Client: The target is the mitochondrial DExH-box ATP-dependent RNA helicase DExH16 (SUV3) of Arabidopsis thaliana.

Target sequence: LVEDILKVTGDDVEVHTYERLSPLVPLKVPVSSVSSIKTGDCLVTFSRKDIYAYKKTIERAGKHLCSVVYGSLPPETRTAQATRFNDETNDFDVLVASDAIGMGLNLNISRIIFSTLQKYDGSETRDLTVSEIKQIAGRAGRFQSKFPIGEVTCLHKEDLPLLHSSLKSPSPILERAGLFPTFDLLS

Starting nanobody, numbered sequentially: DVQLVESGGGLVQPGGSLRLSCAASGFTFSEYYVGWFRQAPGKEREFIGAISWSGYDTYYAVSEKGRFTISRDNSKNTLYLQMNSLRPEDTAVYYCAAGEYSEPLDFEYDYWGQGTLVTVSS

The predicted pose of the binder on its target:
Amino acid sequence: LVEDILKVTGDDVEVHTYERLSPLVPLKVPVSSVSSIKTGDCLVTFSRKDIYAYKKTIERAGKHLCSVVYGSLPPETRTAQATRFNDETNDFDVLVASDAIGMGLNLNISRIIFSTLQKYDGSETRDLTVSEIKQIAGRAGRFQSKFPIGEVTCLHKEDLPLLHSSLKSPSPILERAGLFPTFDLLS
Amino acid sequence: DVQLVESGGGLVQPGGSLRLSCAASGFTFSEYYVGWFRQAPGKEREFIGAISWSGYDTYYAVSEKGRFTISRDNSKNTLYLQMNSLRPEDTAVYYCAAGEYSEPLDFEYDYWGQGTLVTVSS
Repeated sequence: LVEDILKVTGDDVEVHTYERLSPLVPLKVPVSSVSSIKTGDCLVTFSRKDIYAYKKTIERAGKHLCSVVYGSLPPETRTAQATRFNDETNDFDVLVASDAIGMGLNLNISRIIFSTLQKYDGSETRDLTVSEIKQIAGRAGRFQSKFPIGEVTCLHKEDLPLLHSSLKSPSPILERAGLFPTFDLLS
Repeated sequence: DVQLVESGGGLVQPGGSLRLSCAASGFTFSEYYVGWFRQAPGKEREFIGAISWSGYDTYYAVSEKGRFTISRDNSKNTLYLQMNSLRPEDTAVYYCAAGEYSEPLDFEYDYWGQGTLVTVSS
């Protein structure tokens, strides 16, 4: 299974890192309720308003606190949010984030949950591409991390078929860039 | 009627401290993100910091890190801004603002106060 290759640019290391070393498991059941949110979840959405709405909803249930990450956060704030999410000693154990979660941040994500598979791209609301879905989903799980097996699902049952079919589809860009991929592939 | 009323502004020497308060009424304060902004004469309003509805999460403008502390007391419907090590460039009208789903680094807050003037001068 070769799904994600971390940016490893050392000349002597890259030859053997093409395979995804941790499995990515597409779940067959949606996360339909806040009660199903668990430690290590990252809920992905595509507007800043929705990020804070979901954070509020999850925190009101009283079991988790949420860090937030999105592209327009100041860099120090993004780093502090990521550090707090990764820190096992506090209650900030859920992340609510945009598709910018791959932009140079180290995040120990157990399960990616898509709130929607559509985004506004500046001119229209459209479905996420296969490449976008794979890039975001691939952030779950990391070899030699707290969450070595990554899971991915959606909030809504109706989105699961597109998620599953997208994860099975080949990604020519990722295959051709397999020697030197980075997490900062275009968002 | 929704009201946000700032207080605690005034004249202070460089290096001094002030504590601003924002008293909220007319809405369920504990359901809102609240933040502080300021506007110096002839400049655009700028973000200082914000705090989540529960108080567990705070956001600060990079330039204000370490000098300003935001807190809230939901039992008193009050937002606070503790400002230390004040400088002449901190002279501005300071506003509190509240937003139910607003991005804390943006001007998309639903409600705004009238402002309190802070002047830092010797």

Consultant: All structures and binding outcomes here are computed predictions, not laboratory measurements.

Client: The first trial changes the binder's tryptophan 53 to tyrosine and aspartate 57 to glutamate in CDR2, and leucine 105 to phenylalanine and aspartate 106 to tyrosine in CDR3. Is predicted binding worse?

Consultant: No, it is predicted to be equally poor. Neither version can be placed reliably on the target, so there are no contacts to interpret. The start remains the current lead.

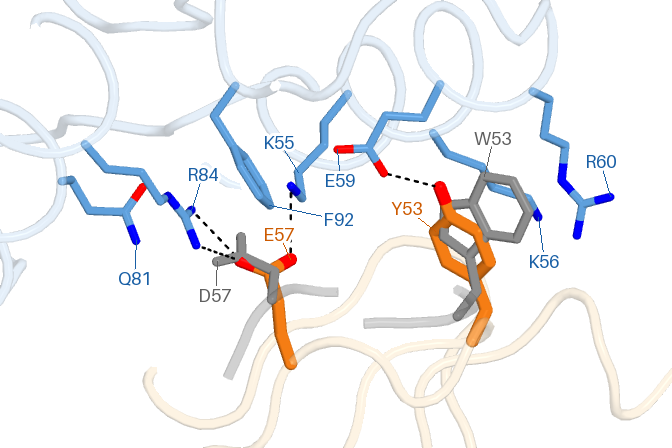
Binder aspartate 57 to glutamate and tryptophan 53 to tyrosine, old side chains gray and new orange, with target Lys55, Lys56, Glu59 and Arg60 in blue. The close-ups each come from a single predicted structure, whose polar contacts are dashed; a bond that most other predictions lack is treated as absent in the text.

Client: What is the net effect of tyrosine 33 to glutamate in CDR1, tyrosine 59 to tryptophan in CDR2, and glutamate 103 to aspartate, proline 104 to tyrosine and tyrosine 109 to serine in CDR3?

Consultant: A large predicted gain, making this the current lead. A defined pose emerges: binder Asp103 lies against target Arg48 and Tyr52, pairing its negative charge with the arginine. Binder Tyr104 rests on target Leu73 and Thr77 and hydrogen-bonds to Gln81. Binder Glu33 only grazes target Lys56, and the other two new residues make no consistent contact. No single swap can take the credit.

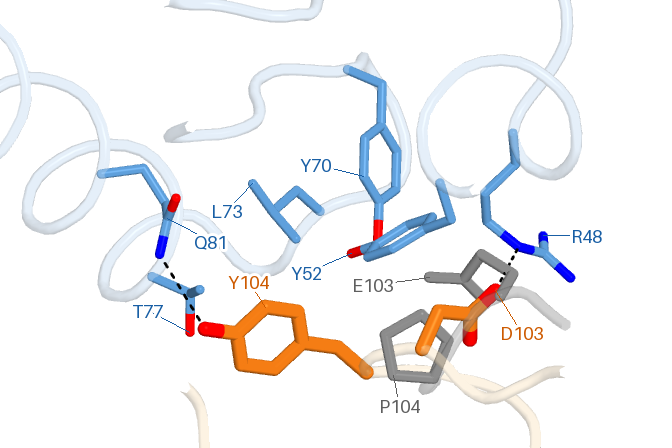
Binder glutamate 103 to aspartate and proline 104 to tyrosine, with target Arg48, Tyr52, Leu73, Thr77 and Gln81.

Client: Do glutamate 33 to aspartate, tyrosine 56 to histidine in CDR2, and serine 109 to tyrosine strengthen or weaken the complex?

Consultant: They weaken the modelled complex and are dropped. Binder Asp33 gains a salt bridge to target Lys56, histidine takes over tyrosine's contact with target Leu65, and position 109 stays unengaged. Binder Glu108 loses its salt bridge to target Lys49, which may contribute to the decline.

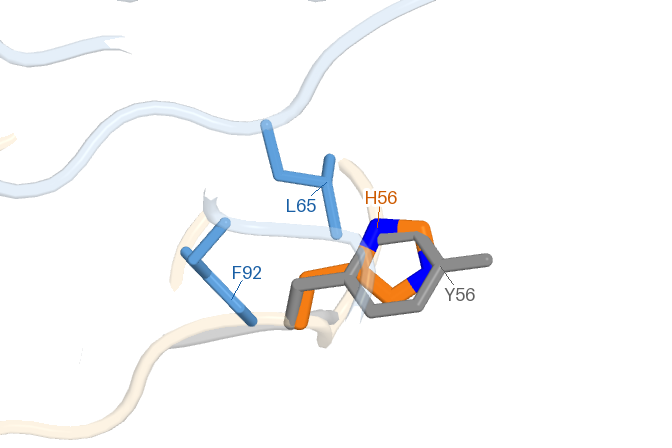
Binder tyrosine 56 to histidine, with target Leu65 and Phe92.

Client: Is binding tighter or looser with tryptophan 53 to glutamate plus, in CDR3, tyrosine 101 to glutamine and aspartate 106 to tryptophan?

Consultant: Far looser, by prediction, so the current lead stays. In it, binder Trp53 lies against target Lys56, Glu59 and Arg60, binder Tyr101 meets target Lys49 and Tyr52, and binder Asp106 pairs with target Arg48. The variant has no dependable pose. Removing two aromatic contacts and a charge pair together probably costs too much.

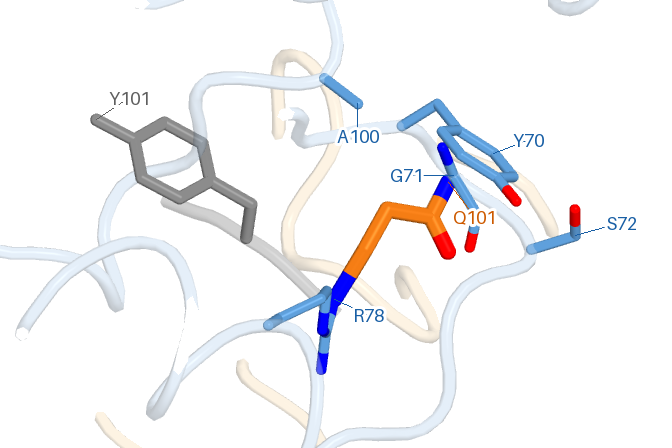
Binder tyrosine 101 to glutamine, the old binder overlaid on the new pose, with target Tyr70, Ser72 and Arg78.

Client: Are glutamate 33 to aspartate, tyrosine 56 to histidine and leucine 105 to phenylalanine predicted to give a better binder?

Consultant: No, a comparable one is predicted, and the swaps are not kept. Binder Asp33 again pairs with target Lys56, and His56 meets target Leu65. The larger Phe105 retains leucine's contact with target Arg48 and reaches target Ser72, with no evident overall benefit.

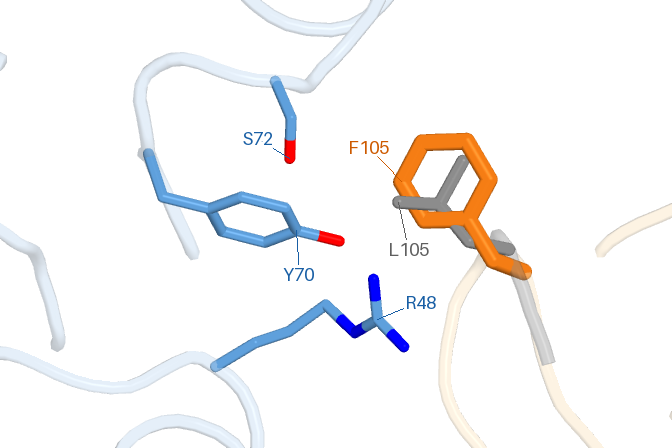
Binder leucine 105 to phenylalanine, with target Arg48, Tyr70 and Ser72.

Client: Is the binder worse after serine 30 to aspartate in CDR1, glutamate 33 to aspartate, tyrosine 56 to histidine, and, in CDR3, tyrosine 104 to phenylalanine and glutamate 108 to glutamine?

Consultant: No, it is predicted to bind far better and becomes the current lead. The ring at binder position 104, now without its hydroxyl, leaves target Leu73, Thr77 and Gln81 for Tyr52 and Val68, with a backbone hydrogen bond to Tyr52. Binder His56 meets target Leu65, and binder Glu100 gains a backbone hydrogen bond to target Lys56.

Binder Asp30, Asp33 and Gln108 have no lasting partners, while Tyr101's packing and the salt bridges from positions 106 and 108 disappear. The contacts do not readily explain so large a gain.

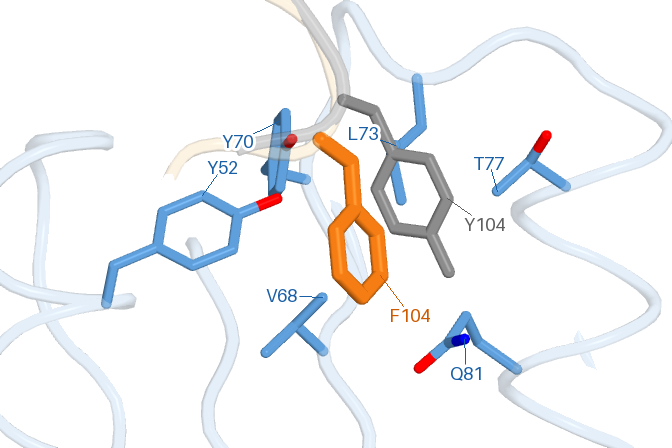
Binder tyrosine 104 to phenylalanine, with target Tyr52, Val68, Leu73, Thr77 and Gln81.

Client: What is the net effect of histidine 56 to arginine with glutamine 108 to glutamate?

Consultant: A loss in predicted binding, so neither is kept. Arginine touches target Leu65 as histidine does, position 108 stays unengaged, and binder Asp57 gains contact with target Phe92. None of this accounts for the loss.

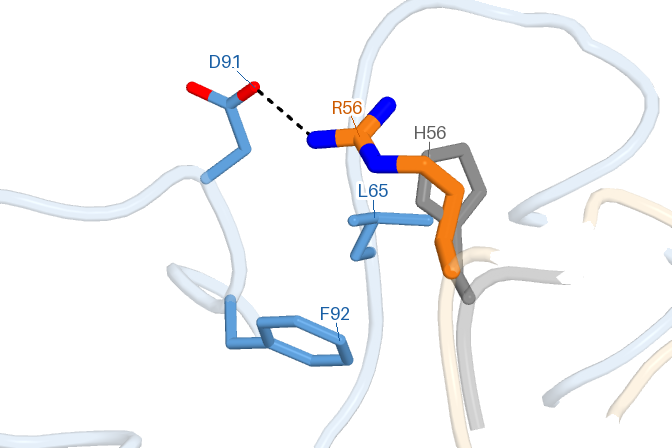
Binder histidine 56 to arginine, with target Leu65, Asp91 and Phe92.

Client: Does glutamine 108 to glutamate alone strengthen or weaken the complex?

Consultant: Neither, in the prediction, and the current lead stands. Neither side chain holds a target contact, and binder Asp57 again meets target Phe92. This points to arginine as the previous trial's liability, perhaps because a flexible, charged chain suits the nonpolar target Leu65 less than a ring does.

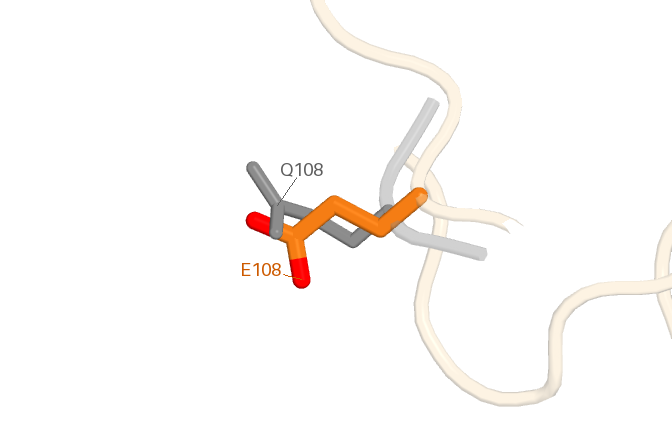
Binder glutamine 108 to glutamate, with no target residue near enough to draw.

Client: Is binding tighter or looser with serine 54 to histidine and histidine 56 to arginine, both in CDR2?

Consultant: Neither; expected affinity about matches the current lead, which stays. Unlike serine, binder His54 touches and hydrogen-bonds to target Glu59. Binder Arg56 keeps target Leu65, adds Phe92 and forms a salt bridge with Asp91. However, the pose shifts, and target Lys56 loses contacts with binder Glu31, Trp53 and Glu100 while gaining Asp33. The gains and losses plausibly cancel.

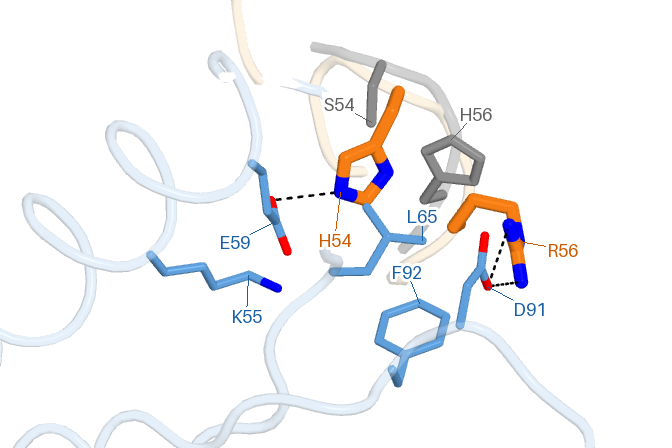
Binder histidine 56 to arginine and serine 54 to histidine, with target Glu59, Leu65, Asp91 and Phe92.

Client: Is phenylalanine 104 to tyrosine predicted to make a better binder?

Consultant: No, it is predicted comparable, so phenylalanine stays. Tyrosine preserves the contacts with target Tyr52 and Val68, reaches Gln81 and hydrogen-bonds to Arg84. Elsewhere, binder Trp53 loses target Lys56 and binder Leu105 loses target Ser72. The hydroxyl seems to bring no net advantage.

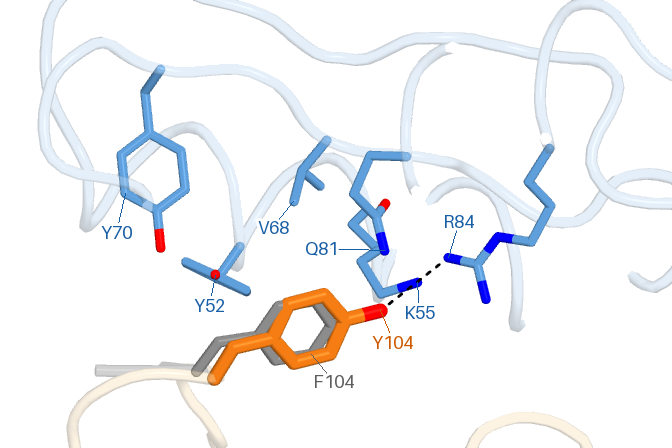
Binder phenylalanine 104 to tyrosine, with target Tyr52, Val68, Gln81 and Arg84.

Client: Is the binder worse after serine 102 to proline in CDR3 and glutamine 108 to glutamate?

Consultant: No, it is predicted to bind better and becomes the current lead. Serine only brushes target Tyr52, whereas proline's ring sits against both Lys49 and Tyr52. The pose shifts: binder Glu100 and Asp106 form salt bridges with target Lys56 and Arg48 respectively, binder Tyr101 regains target Tyr52, and binder Asp103 disengages.

Glu108 still has no stable partner and is neutral when tried alone, so proline is the likely cause, perhaps by stiffening the loop as well as adding nonpolar contact.

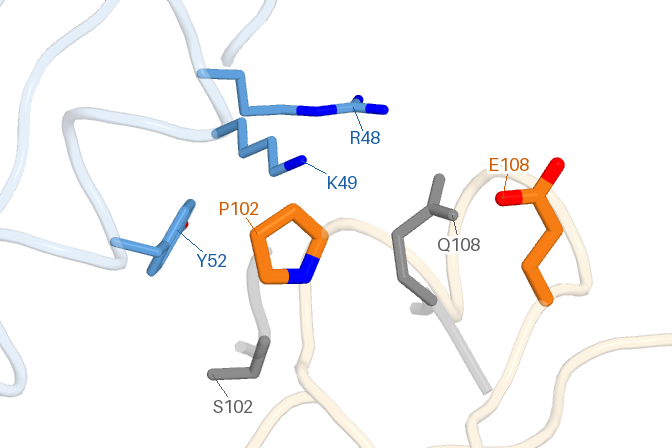
Binder serine 102 to proline and glutamine 108 to glutamate, the old binder overlaid on the new pose, with target Arg48, Lys49 and Tyr52.

Client: What is the net effect of tyrosine 101 to leucine?

Consultant: A large predicted loss, so tyrosine stays. Leucine still touches target Tyr52, but binder Glu100 loses its salt bridge to target Lys56, and binder Leu105 leaves target Arg48. New contacts from binder Asp57 and Trp59 do not compensate. The flat ring may position the surrounding loop in a way branched leucine cannot.

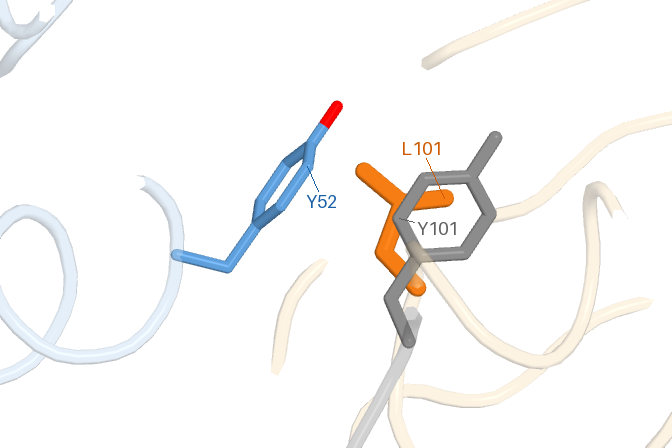
Binder tyrosine 101 to leucine, with target Tyr52.

Client: Do glycine 55 to arginine in CDR2, proline 102 to serine and phenylalanine 104 to tyrosine strengthen or weaken the complex?

Consultant: They are predicted to weaken it and are dropped. Position 55 has no regular partner either way. Binder Phe104 is unengaged in the current lead, while Tyr104 reaches target Tyr52, Val68, Gln81 and Arg84. But serine gives up proline's close fit against target Lys49 and Tyr52, the pose shifts, and binder Glu100 and Asp106 lose their salt bridges as Asp103 regains its own. That fits a role for proline without isolating it.

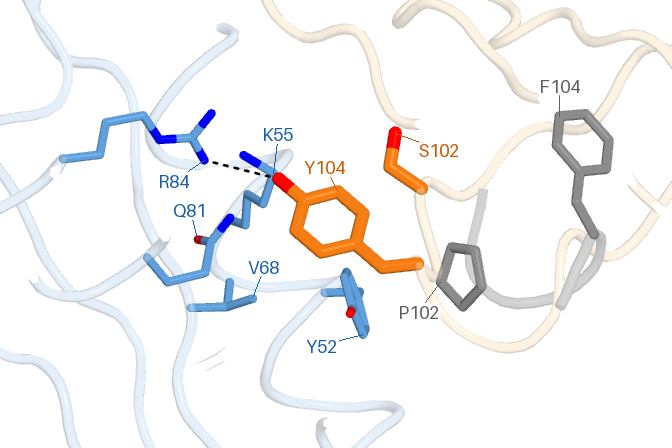
Binder phenylalanine 104 to tyrosine and proline 102 to serine, the old binder overlaid on the new pose, with target Tyr52, Val68, Gln81 and Arg84.

Client: Is binding tighter or looser with tyrosine 101 to tryptophan?

Consultant: Far looser in the prediction, so tyrosine is retained. Tryptophan also meets target Tyr52, but binder Asp106 loses its salt bridge to target Arg48. Being aromatic is apparently not enough, and the bulkier ring may disturb the loop.

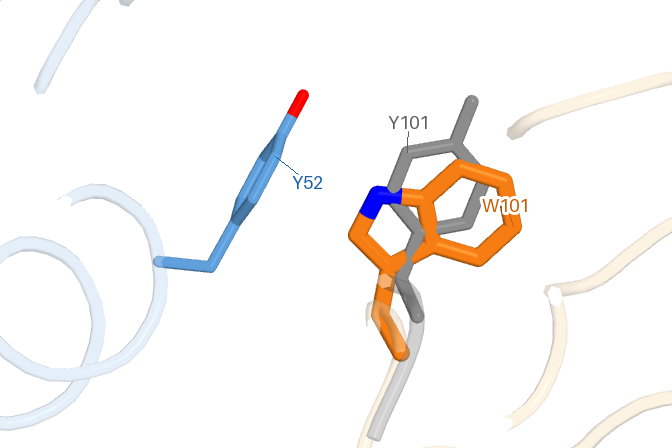
Binder tyrosine 101 to tryptophan, with target Tyr52.

Client: Which design comes out best?

Consultant: The current lead, from the trial that introduces Pro102. It has a confidently modelled interface and is predicted to bind far better than the start.

Final sequence: DVQLVESGGGLVQPGGSLRLSCAASGFTFDEYDVGWFRQAPGKEREFIGAISWSGHDTWYAVSEKGRFTISRDNSKNTLYLQMNSLRPEDTAVYYCAAGEYPDFLDFESDYWGQGTLVTVSS

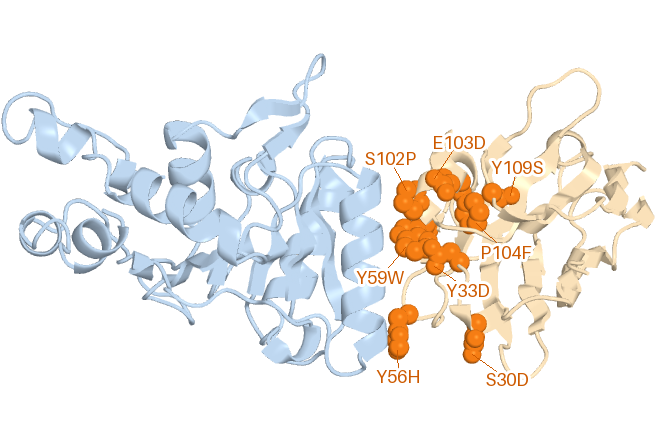
The whole final complex, target pale blue and binder pale orange, with side chains that differ from the start as orange spheres.

Client: What does this target want from a binder?

Consultant: The predictions favor acidic side chains facing a positively charged, largely helical surface. Binder Glu31 pairs with target Arg60, Asp57 with target Lys55 and Arg84, Glu100 with target Lys56, and Asp106 with target Arg48. None is tested alone, and Asp57 also sits near the like-charged target Glu59.

Between the charges, they favor rings. Binder Trp53 covers target Lys56, Glu59 and Arg60, binder His56 meets target Leu65, and binder Trp59, Tyr101 and Pro102 gather around target Tyr52. Binder Leu105 adds nonpolar contact with target Arg48. The clearest preferences are tyrosine at 101 and, less directly, proline at 102. Position 104 accepts phenylalanine or tyrosine, at least alongside Ser102.

The predictions argue against leucine or tryptophan at 101, against replacing Trp53, Tyr101 and Asp106 together, and against arginine at 56, whose variants at best break even. Added contacts need weighing against what the rest of the interface gives up, especially around target Arg48 and Lys56.